The target is 30S ribosomal protein S6 from Anthocerotibacteraceae: MNLQVLMRRYEAMYILRPTLTEEELEQSVNLFEQTLRSQGVEDLATERRGKRRLAYEIQKNKEGIYIQMTYSATGPINAELERMLRLNESVLRHSIFREGDE

The starting nanobody, numbered sequentially along its chain: QVQLQESGGGSVQAGGSLKLSCAASGRTFSLLTVGWFRQAPGQDREFVATISSDGRTNYADSVKGRFTISRDNAKNTGYLQMNSLKPEDTAVYYCAARRGFSARDPDFYDYWGQGTQVTVSS

Computed backbone of the complex, before any changes:
């Protein structure tokens, strides 16, 4: 297999409601991590960047909890994570970035 | 922690050029993606350009071909060369940085400068 041609680095950033308890935060992060692991990603790392003031208010929130996940994967694997982030009530905003993309 | 300070703003006539600088303090500038954003009165902050830690660049369509973003990691400084300036380029220009890949959404930038005014008169 030509893993070097197919392997890509990704960064998923998502902003969670500031009102989540620590337990709710952990459950949300674990869910998104498990989604990626079920699709066979490599080198998954998660960083909690903390609560930060938003540049603009989102859904009446002036702050949000920033989470970064980085990982390597082959193929178009982000569709399910993107769907889950879009639909999760605790997620105020999200984006998935690929190394080298505009 | 990283602190950013812009310089190089000012007033020029249409067609002129300016070069903005973004001086960074702190330990990890070479690992950061640097972005430039601008904000005209009454408008949202608008993406201008970004340069990744490994030097790949991206530009907003409105500035492509006229602006050049660059960086000098040895000096902990980013740059935005602005040529062929137009009155619609008038704005406060902000330097920003993040730990992560290039991004166009200002909400994903971790560090911000205070801004420098650029005014382009006809």
């Amino acid at each position: 297999m030509n893993l070097q041609v197919l392997m890509r680095r990704y960064e998923a950033m998502y902003i969670l409601r500031p009102t989540l308890t620590e337990e709710e935060l952990e459950q949300s992060v674990n869910l998104f991590e498990q989604t990626l692991r079920s699709q066979g990603v490599e080198d998954l790392a998660t960083e909690r960047r903390g609560k930060r003031r938003l540049a603009y208010e989102i859904q009446k929130n002036k702050e949000g909890i920033y989470i970064q996940m980085t990982y390597s994967a082959t193929g178009p694997i982000n569709a399910e994570l993107e769907r889950m982030l879009r639909l999760n009530e605790s997620v105020l905003r999200h984006s998935i970035f690929r190394e080298g993309d505009e | 922690q990283v602190q950013l300070q812009e310089s190089g703003g000012g007033s020029v006539q249409a067609g002129g050029s300016l070069k903005l600088s973004c001086a960074a303090s702190g330990r990890t500038f070479s690992l950061l993606t640097v972005g430039w954003f601008r904000q005209a009165p009454g408008q949202d902050r608008e993406f201008v350009a970004t340069i990744s830690s490994d030097g790949r660049t991206n530009y907003a369509d409105s500035v492509k071909g006229r602006f050049t973003i660059s960086r000098d990691n040895a000096k902990n400084t980013g740059y935005l060369q602005m040529n062929s300036l137009k009155p619609e380029d008038t704005a406060v220009y902000y330097c920003a940085a993040r730990r992560g890949f290039s991004a166009r959404d200002p909400d994903f930038y971790d560090y911000w400068g205070q801004g420098t005014q650029v005014t382009v008169s006809s």

All structures and binding effects here are computed, not measured, and may be mistaken.

Problem: What does leucine in place of Asp107, in the binder's CDR3, do?

Solution: The modelled interface improves greatly, and this design becomes the incumbent. Aspartate made a salt bridge with target Arg93 and a hydrogen bond to Ala55's backbone. Leucine gives these up but keeps the backbone bond to Tyr66, packing against Ile15, Leu54, Tyr56, Ile58 and Arg93. Binder Asp105 and Pro106 also gain contact with Tyr56. This largely hydrophobic patch apparently suits a nonpolar side chain better than a charge.

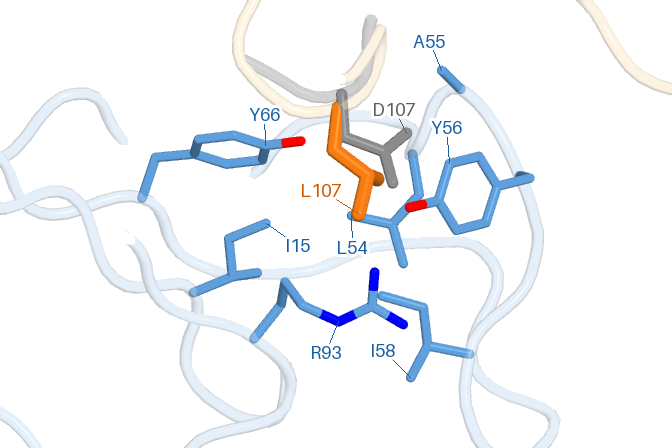
Leucine (new, orange) in place of Asp107 (old, gray), with target residues in blue, including Ile15, Leu54, Tyr56, Ile58 and Arg93. Each close-up shows one of several predicted models, with close polar atoms joined by dashes; some don't hold up in repeat predictions, and the text doesn't count them.

Problem: How does CDR3 take alanine in place of Pro106 and asparagine in place of Asp110?

Solution: The design scores below the incumbent. Alanine loses proline's packing on target Tyr56, neutral asparagine cannot keep the salt bridge to target Arg49, and binder Asp105 and Phe108 lose contact with target Arg93. Either mutation could be responsible.

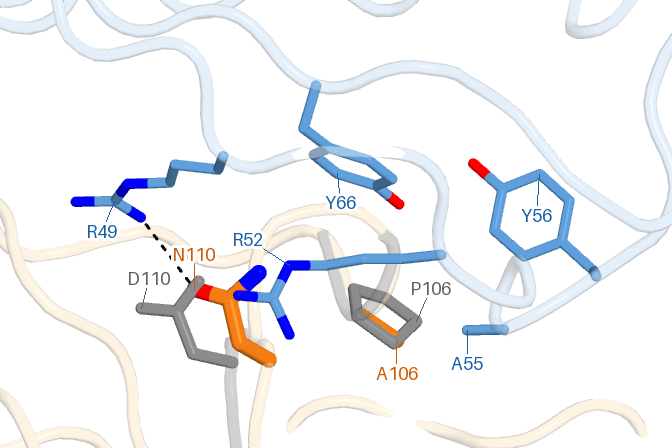
Alanine at 106 and asparagine at 110, with target Arg49, Arg52 and Tyr56.

Problem: What about arginine in place of Phe101 and valine in place of Phe108, both in CDR3?

Solution: This is expected to be a much weaker binder. Arginine hydrogen-bonds to the target backbone at Arg98 and Asp101 but loses the ring's packing on Arg9, Tyr10, Glu11 and Phe97. Valine still reaches target Met13 and Phe97, but no longer Ile15, Arg93, His94 or Ser95. The new polar bonds seem poor compensation for the lost aromatic surface.

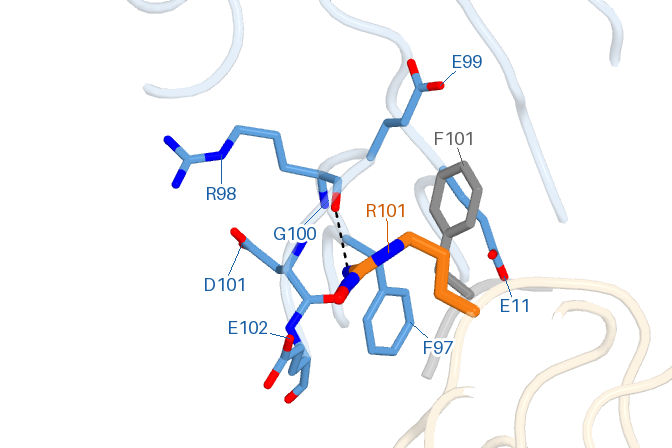
Arginine at 101, with target Glu11, Phe97, Arg98 and Asp101.

Problem: Does histidine in place of Ser102 in CDR3 matter?

Solution: The prediction is essentially unchanged, so the incumbent stays. Serine only grazes target Phe97, Asp101 and Glu102, while histidine rests against Glu102. Extra contact with the target's last residue appears to add little here.

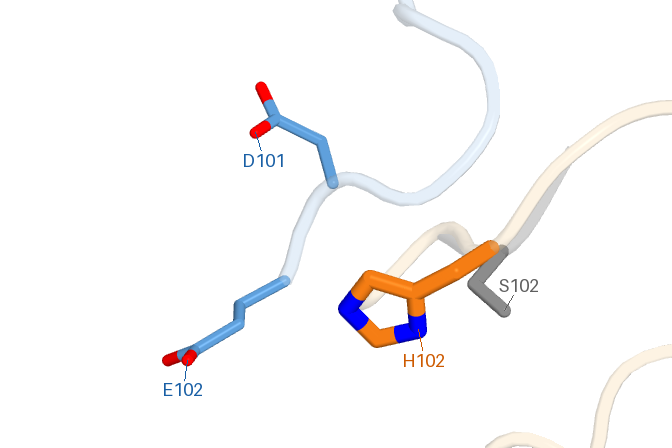
Histidine at 102, with target Asp101 and Glu102.

Problem: What follows from tyrosine in place of Arg104 and aspartate in place of Leu107 in CDR3?

Solution: The modelled interface deteriorates sharply, and the nanobody adopts a different pose. Arginine's salt bridge to target Glu102 and leucine's hydrophobic packing are gone. Tyrosine now lies against target Arg53 and Ala55, and aspartate pairs with Arg52, which evidently does not make up the loss.

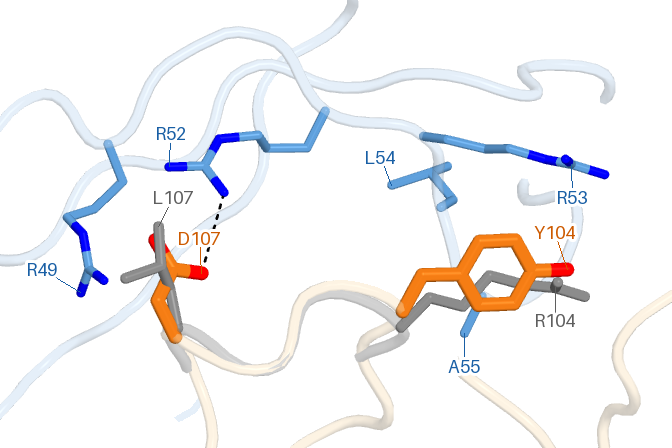
Tyrosine at 104 and aspartate at 107, the old binder overlaid on the new pose, with target Arg52, Arg53 and Ala55.

Problem: What does valine in place of Phe101 do by itself?

Solution: It scores far below the incumbent. Valine keeps the backbone hydrogen bond to target Glu11 and touches Phe97 and Glu99, but stops packing on Arg9, Tyr10, Glu11 and Arg98. Binder Arg104 also loses its salt bridge. Being hydrophobic is apparently not enough: a broad ring seems needed to span these target strands.

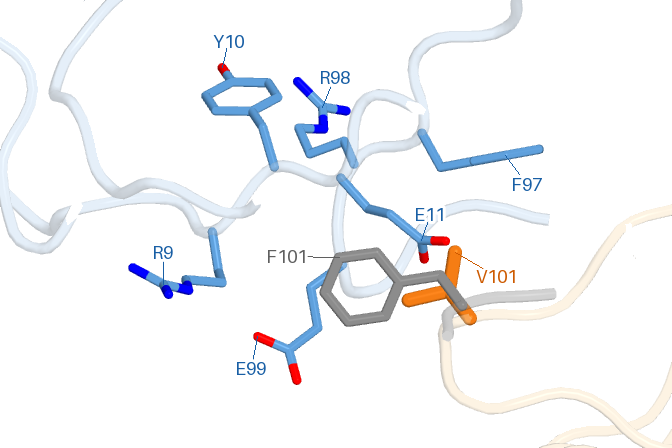
Valine at 101, with target Arg9, Tyr10, Glu11 and Phe97.

Problem: How do aspartate in place of Gly100 and methionine in place of Ala103 fare in CDR3?

Solution: A much weaker binder is expected. Where glycine hardly touched the target, aspartate bonds to Arg49 and Gln68 but presses against the like-charged Glu11. Methionine trades alanine's contact with target Phe97 for Glu11, Met13 and Ser95. Binder Arg99 loses its backbone hydrogen bonds to Arg49 and Gln68, suggesting that added bulk or charge repulsion displaces the loop.

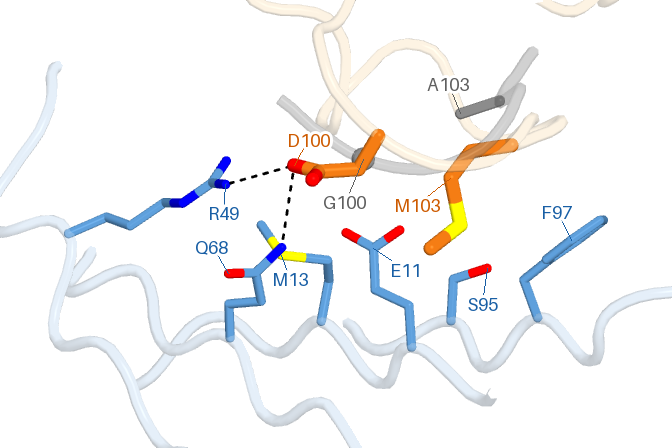
Aspartate at 100 and methionine at 103, with target Glu11, Met13, Arg49 and Gln68.

Problem: What happens with tyrosine in place of Arg99 and histidine in place of Phe108 in CDR3?

Solution: The design falls far below the incumbent. Tyrosine keeps the backbone bond to target Gln68 but loses the one to Arg49 and the salt bridge to Glu47. Histidine retains target Met13 and Phe97 and hydrogen-bonds to Ser95, yet leaves Ile15, Arg93 and His94. A smaller, polar ring may suit this surface poorly, though the tyrosine could share the blame.

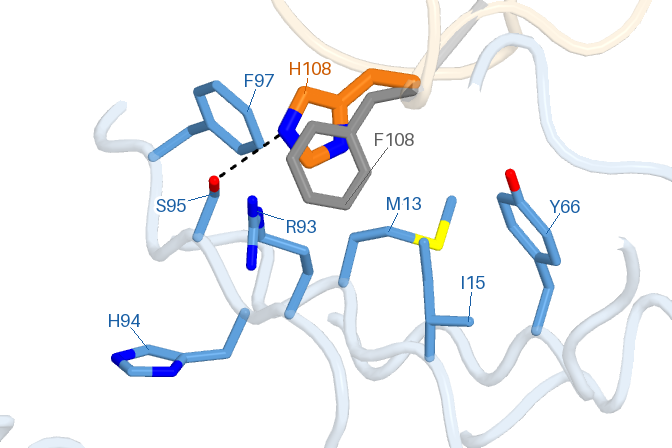
Histidine at 108, with target Met13, Ile15, Ser95 and Phe97.

Problem: In CDR2, what comes of asparagine in place of Thr57 and glycine in place of Asn58?

Solution: The modelled interface improves, making this the new incumbent. Threonine had no lasting target contact, and Asn58 lay against target Glu102. Both new residues merely brush Glu102, while binder Ser102 now packs against it. Removing the side chain at 58 might make room, but the contacts do not clearly explain the gain.

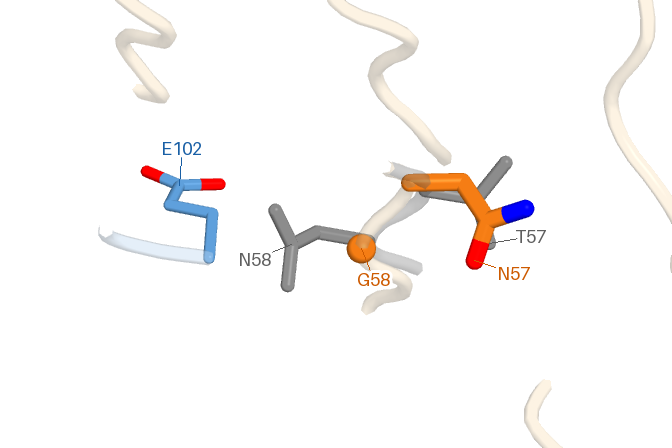
Asparagine at 57 and glycine at 58, with target Glu102.

Problem: What of leucine in place of Arg56 in CDR2, with alanine in place of Gly100 in CDR3?

Solution: The result is expected to bind much more weakly, and its pose changes. Arginine lay against target Gly100, whereas leucine meets Tyr56. Alanine skims target Ser95 instead of Glu11 and Gln68. The original pose may depend on the arginine or on glycine's small size and flexibility.

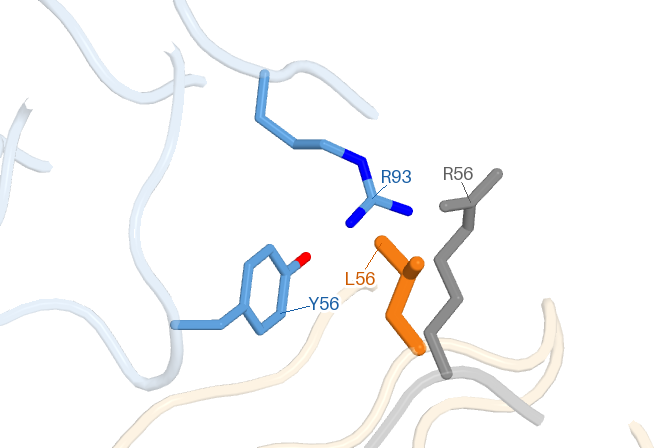
Leucine at 56, the old binder overlaid on the new pose, with target Tyr56 and Arg93.

Problem: How does CDR3 respond to tyrosine in place of Asp105 and phenylalanine in place of Tyr109?

Solution: The modelled interface deteriorates. Aspartate hydrogen-bonded to target Tyr56 and formed a salt bridge with Arg93; tyrosine does neither and only grazes Ser95. Binder Pro106 also leaves Tyr56. Since Tyr109 scarcely touched the target, losing aspartate is the likelier cause, though it is not tested alone.

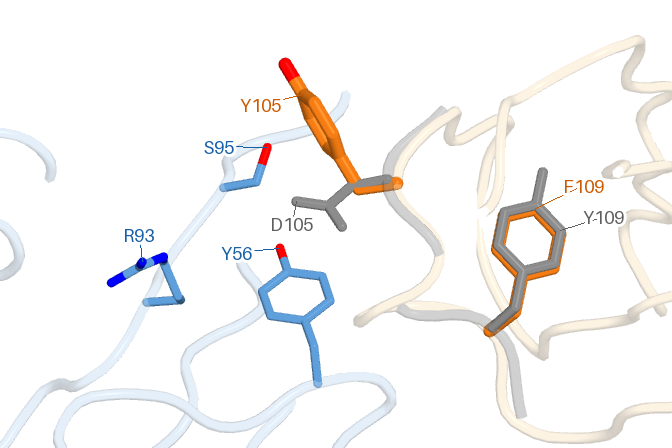
Tyrosine at 105 and phenylalanine at 109, with target Tyr56, Arg93 and Ser95.

Problem: And asparagine in place of Phe108, with phenylalanine in place of Tyr109?

Solution: This design scores far below the incumbent, and no reliable pose emerges, so its contacts cannot be read. Phe108 covered target Met13, Ile15 and Phe97 along with Arg93 to Ser95. A small polar amide is plausibly a poor substitute there.

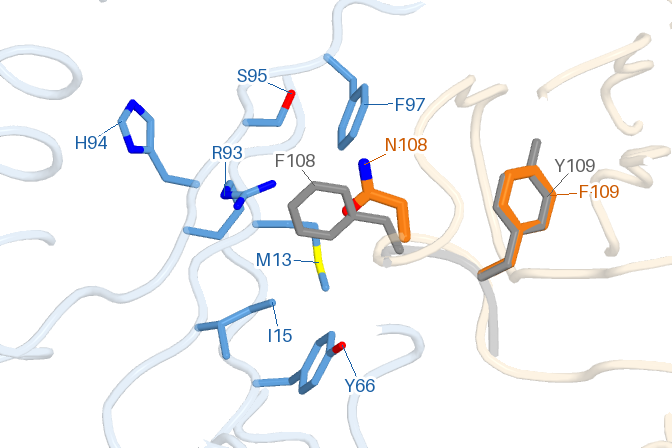
Asparagine at 108 and phenylalanine at 109, overlaid on the earlier pose, with target Met13, Ile15 and Phe97.

Problem: What do proline in place of Asn57 in CDR2 and aspartate in place of Leu107 in CDR3 do together?

Solution: The modelled interface deteriorates greatly. Proline, like asparagine, just brushes target Glu102. Aspartate recovers its bonds to target Arg93 and Ala55 but gives up Ile15, Leu54, Tyr56 and Ile58, which points to position 107 as the likelier cause.

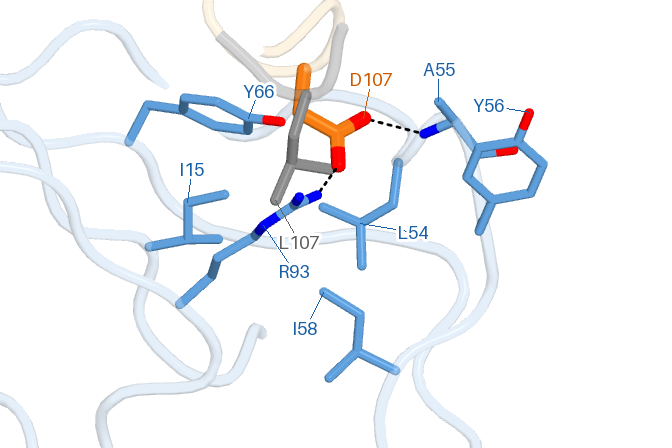
Aspartate at 107, with target Ile15, Ala55, Tyr56 and Arg93.

Problem: What about aspartate in place of Leu107 alone?

Solution: Again, a much weaker binder is expected. The salt bridge to target Arg93 returns, leucine's hydrophobic packing vanishes, and binder Asp105 and Pro106 let go of target Tyr56. This mutation is thus enough for a large loss without the proline. Leucine seems both to fill its patch and to support its neighbours.

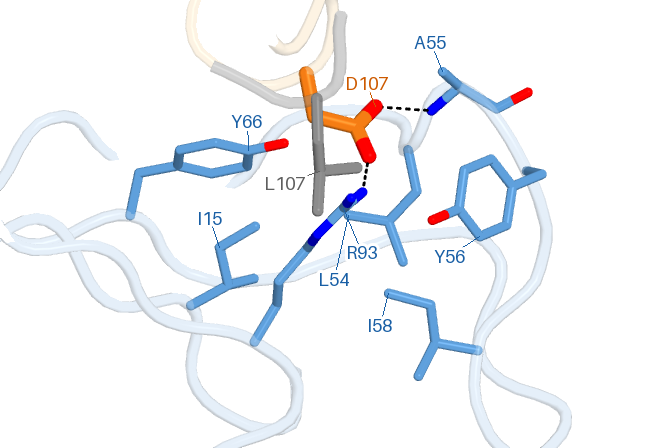
Aspartate at 107, with target Leu54, Tyr56, Ile58 and Arg93.

Problem: What if proline in place of Ser102 accompanies aspartate in place of Leu107?

Solution: The design scores below the incumbent, in a different pose. Position 102 moves from target Glu102 to Tyr56, and aspartate leaves the hydrophobic patch for salt bridges with Arg49 and Arg52. The drop is smaller than with aspartate alone, perhaps because this pose offers the charge other partners.

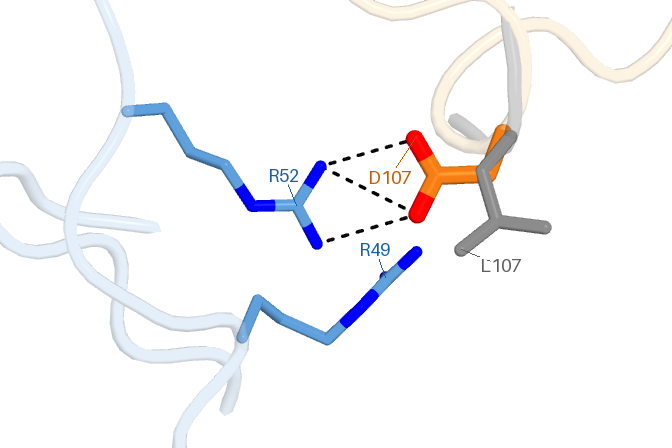
Aspartate at 107, the old binder overlaid on the new pose, with target Arg49 and Arg52.

Problem: What does leucine in place of Pro106 in CDR3 change?

Solution: The design scores about level with the incumbent, which stays. Leucine packs on target Tyr56 as proline did. Binder Phe108 gains contact with target Tyr66, while Asp105 loses its hydrogen bond to Tyr56 and Leu107 slips off Ile15 and Ile58. Proline's rigid ring seems dispensable when another nonpolar side chain meets Tyr56.

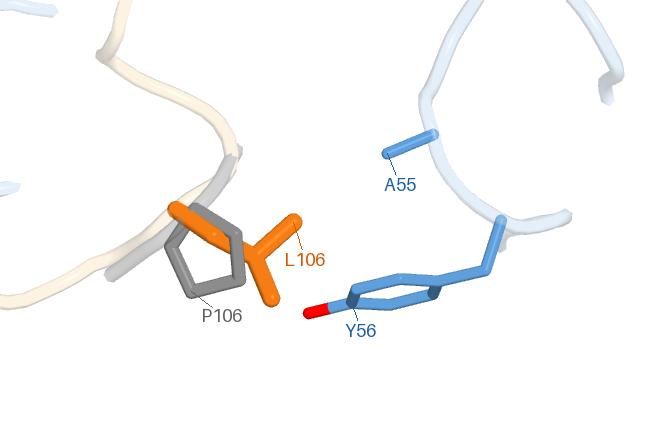
Leucine at 106, with target Ala55 and Tyr56.

The best design carries leucine in place of Asp107, asparagine in place of Thr57 and glycine in place of Asn58. It is expected to be a much stronger binder than the start, with a confidently modelled interface: QVQLQESGGGSVQAGGSLKLSCAASGRTFSLLTVGWFRQAPGQDREFVATISSDGRNGYADSVKGRFTISRDNAKNTGYLQMNSLKPEDTAVYYCAARRGFSARDPLFYDYWGQGTQVTVSS

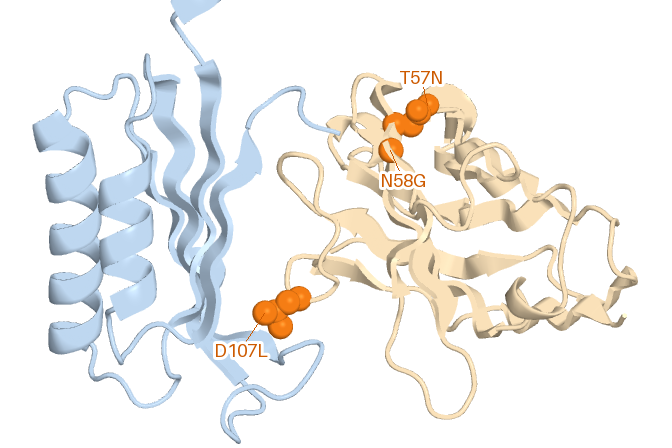
The final complex, target pale blue and binder pale orange, with side chains that differ from the start as orange spheres.

Against this target, the predictions favor an interface carried by CDR3. The clearest preferences, each tested alone, are leucine at binder position 107, on the target patch of Ile15, Leu54, Tyr56 and Ile58, and phenylalanine at 101, across target Arg9 to Glu11 and Phe97 to Glu99. Paired mutations suggest keeping phenylalanine at 108 over target Met13, Ile15 and Phe97, small residues at 100 and 103, and acidic residues at 105, facing target Arg93, and 110, facing Arg49 and Arg52. They also tentatively support the binder's arginines at 56, 99 and 104. Position 106 accepts proline or leucine, position 102 tolerates histidine, and CDR2 does better with Asn57 and Gly58 together.

The predictions argue against shrinking either phenylalanine or making it polar, crowding position 100, and trading the hydrophobic packing at 107 for a salt bridge.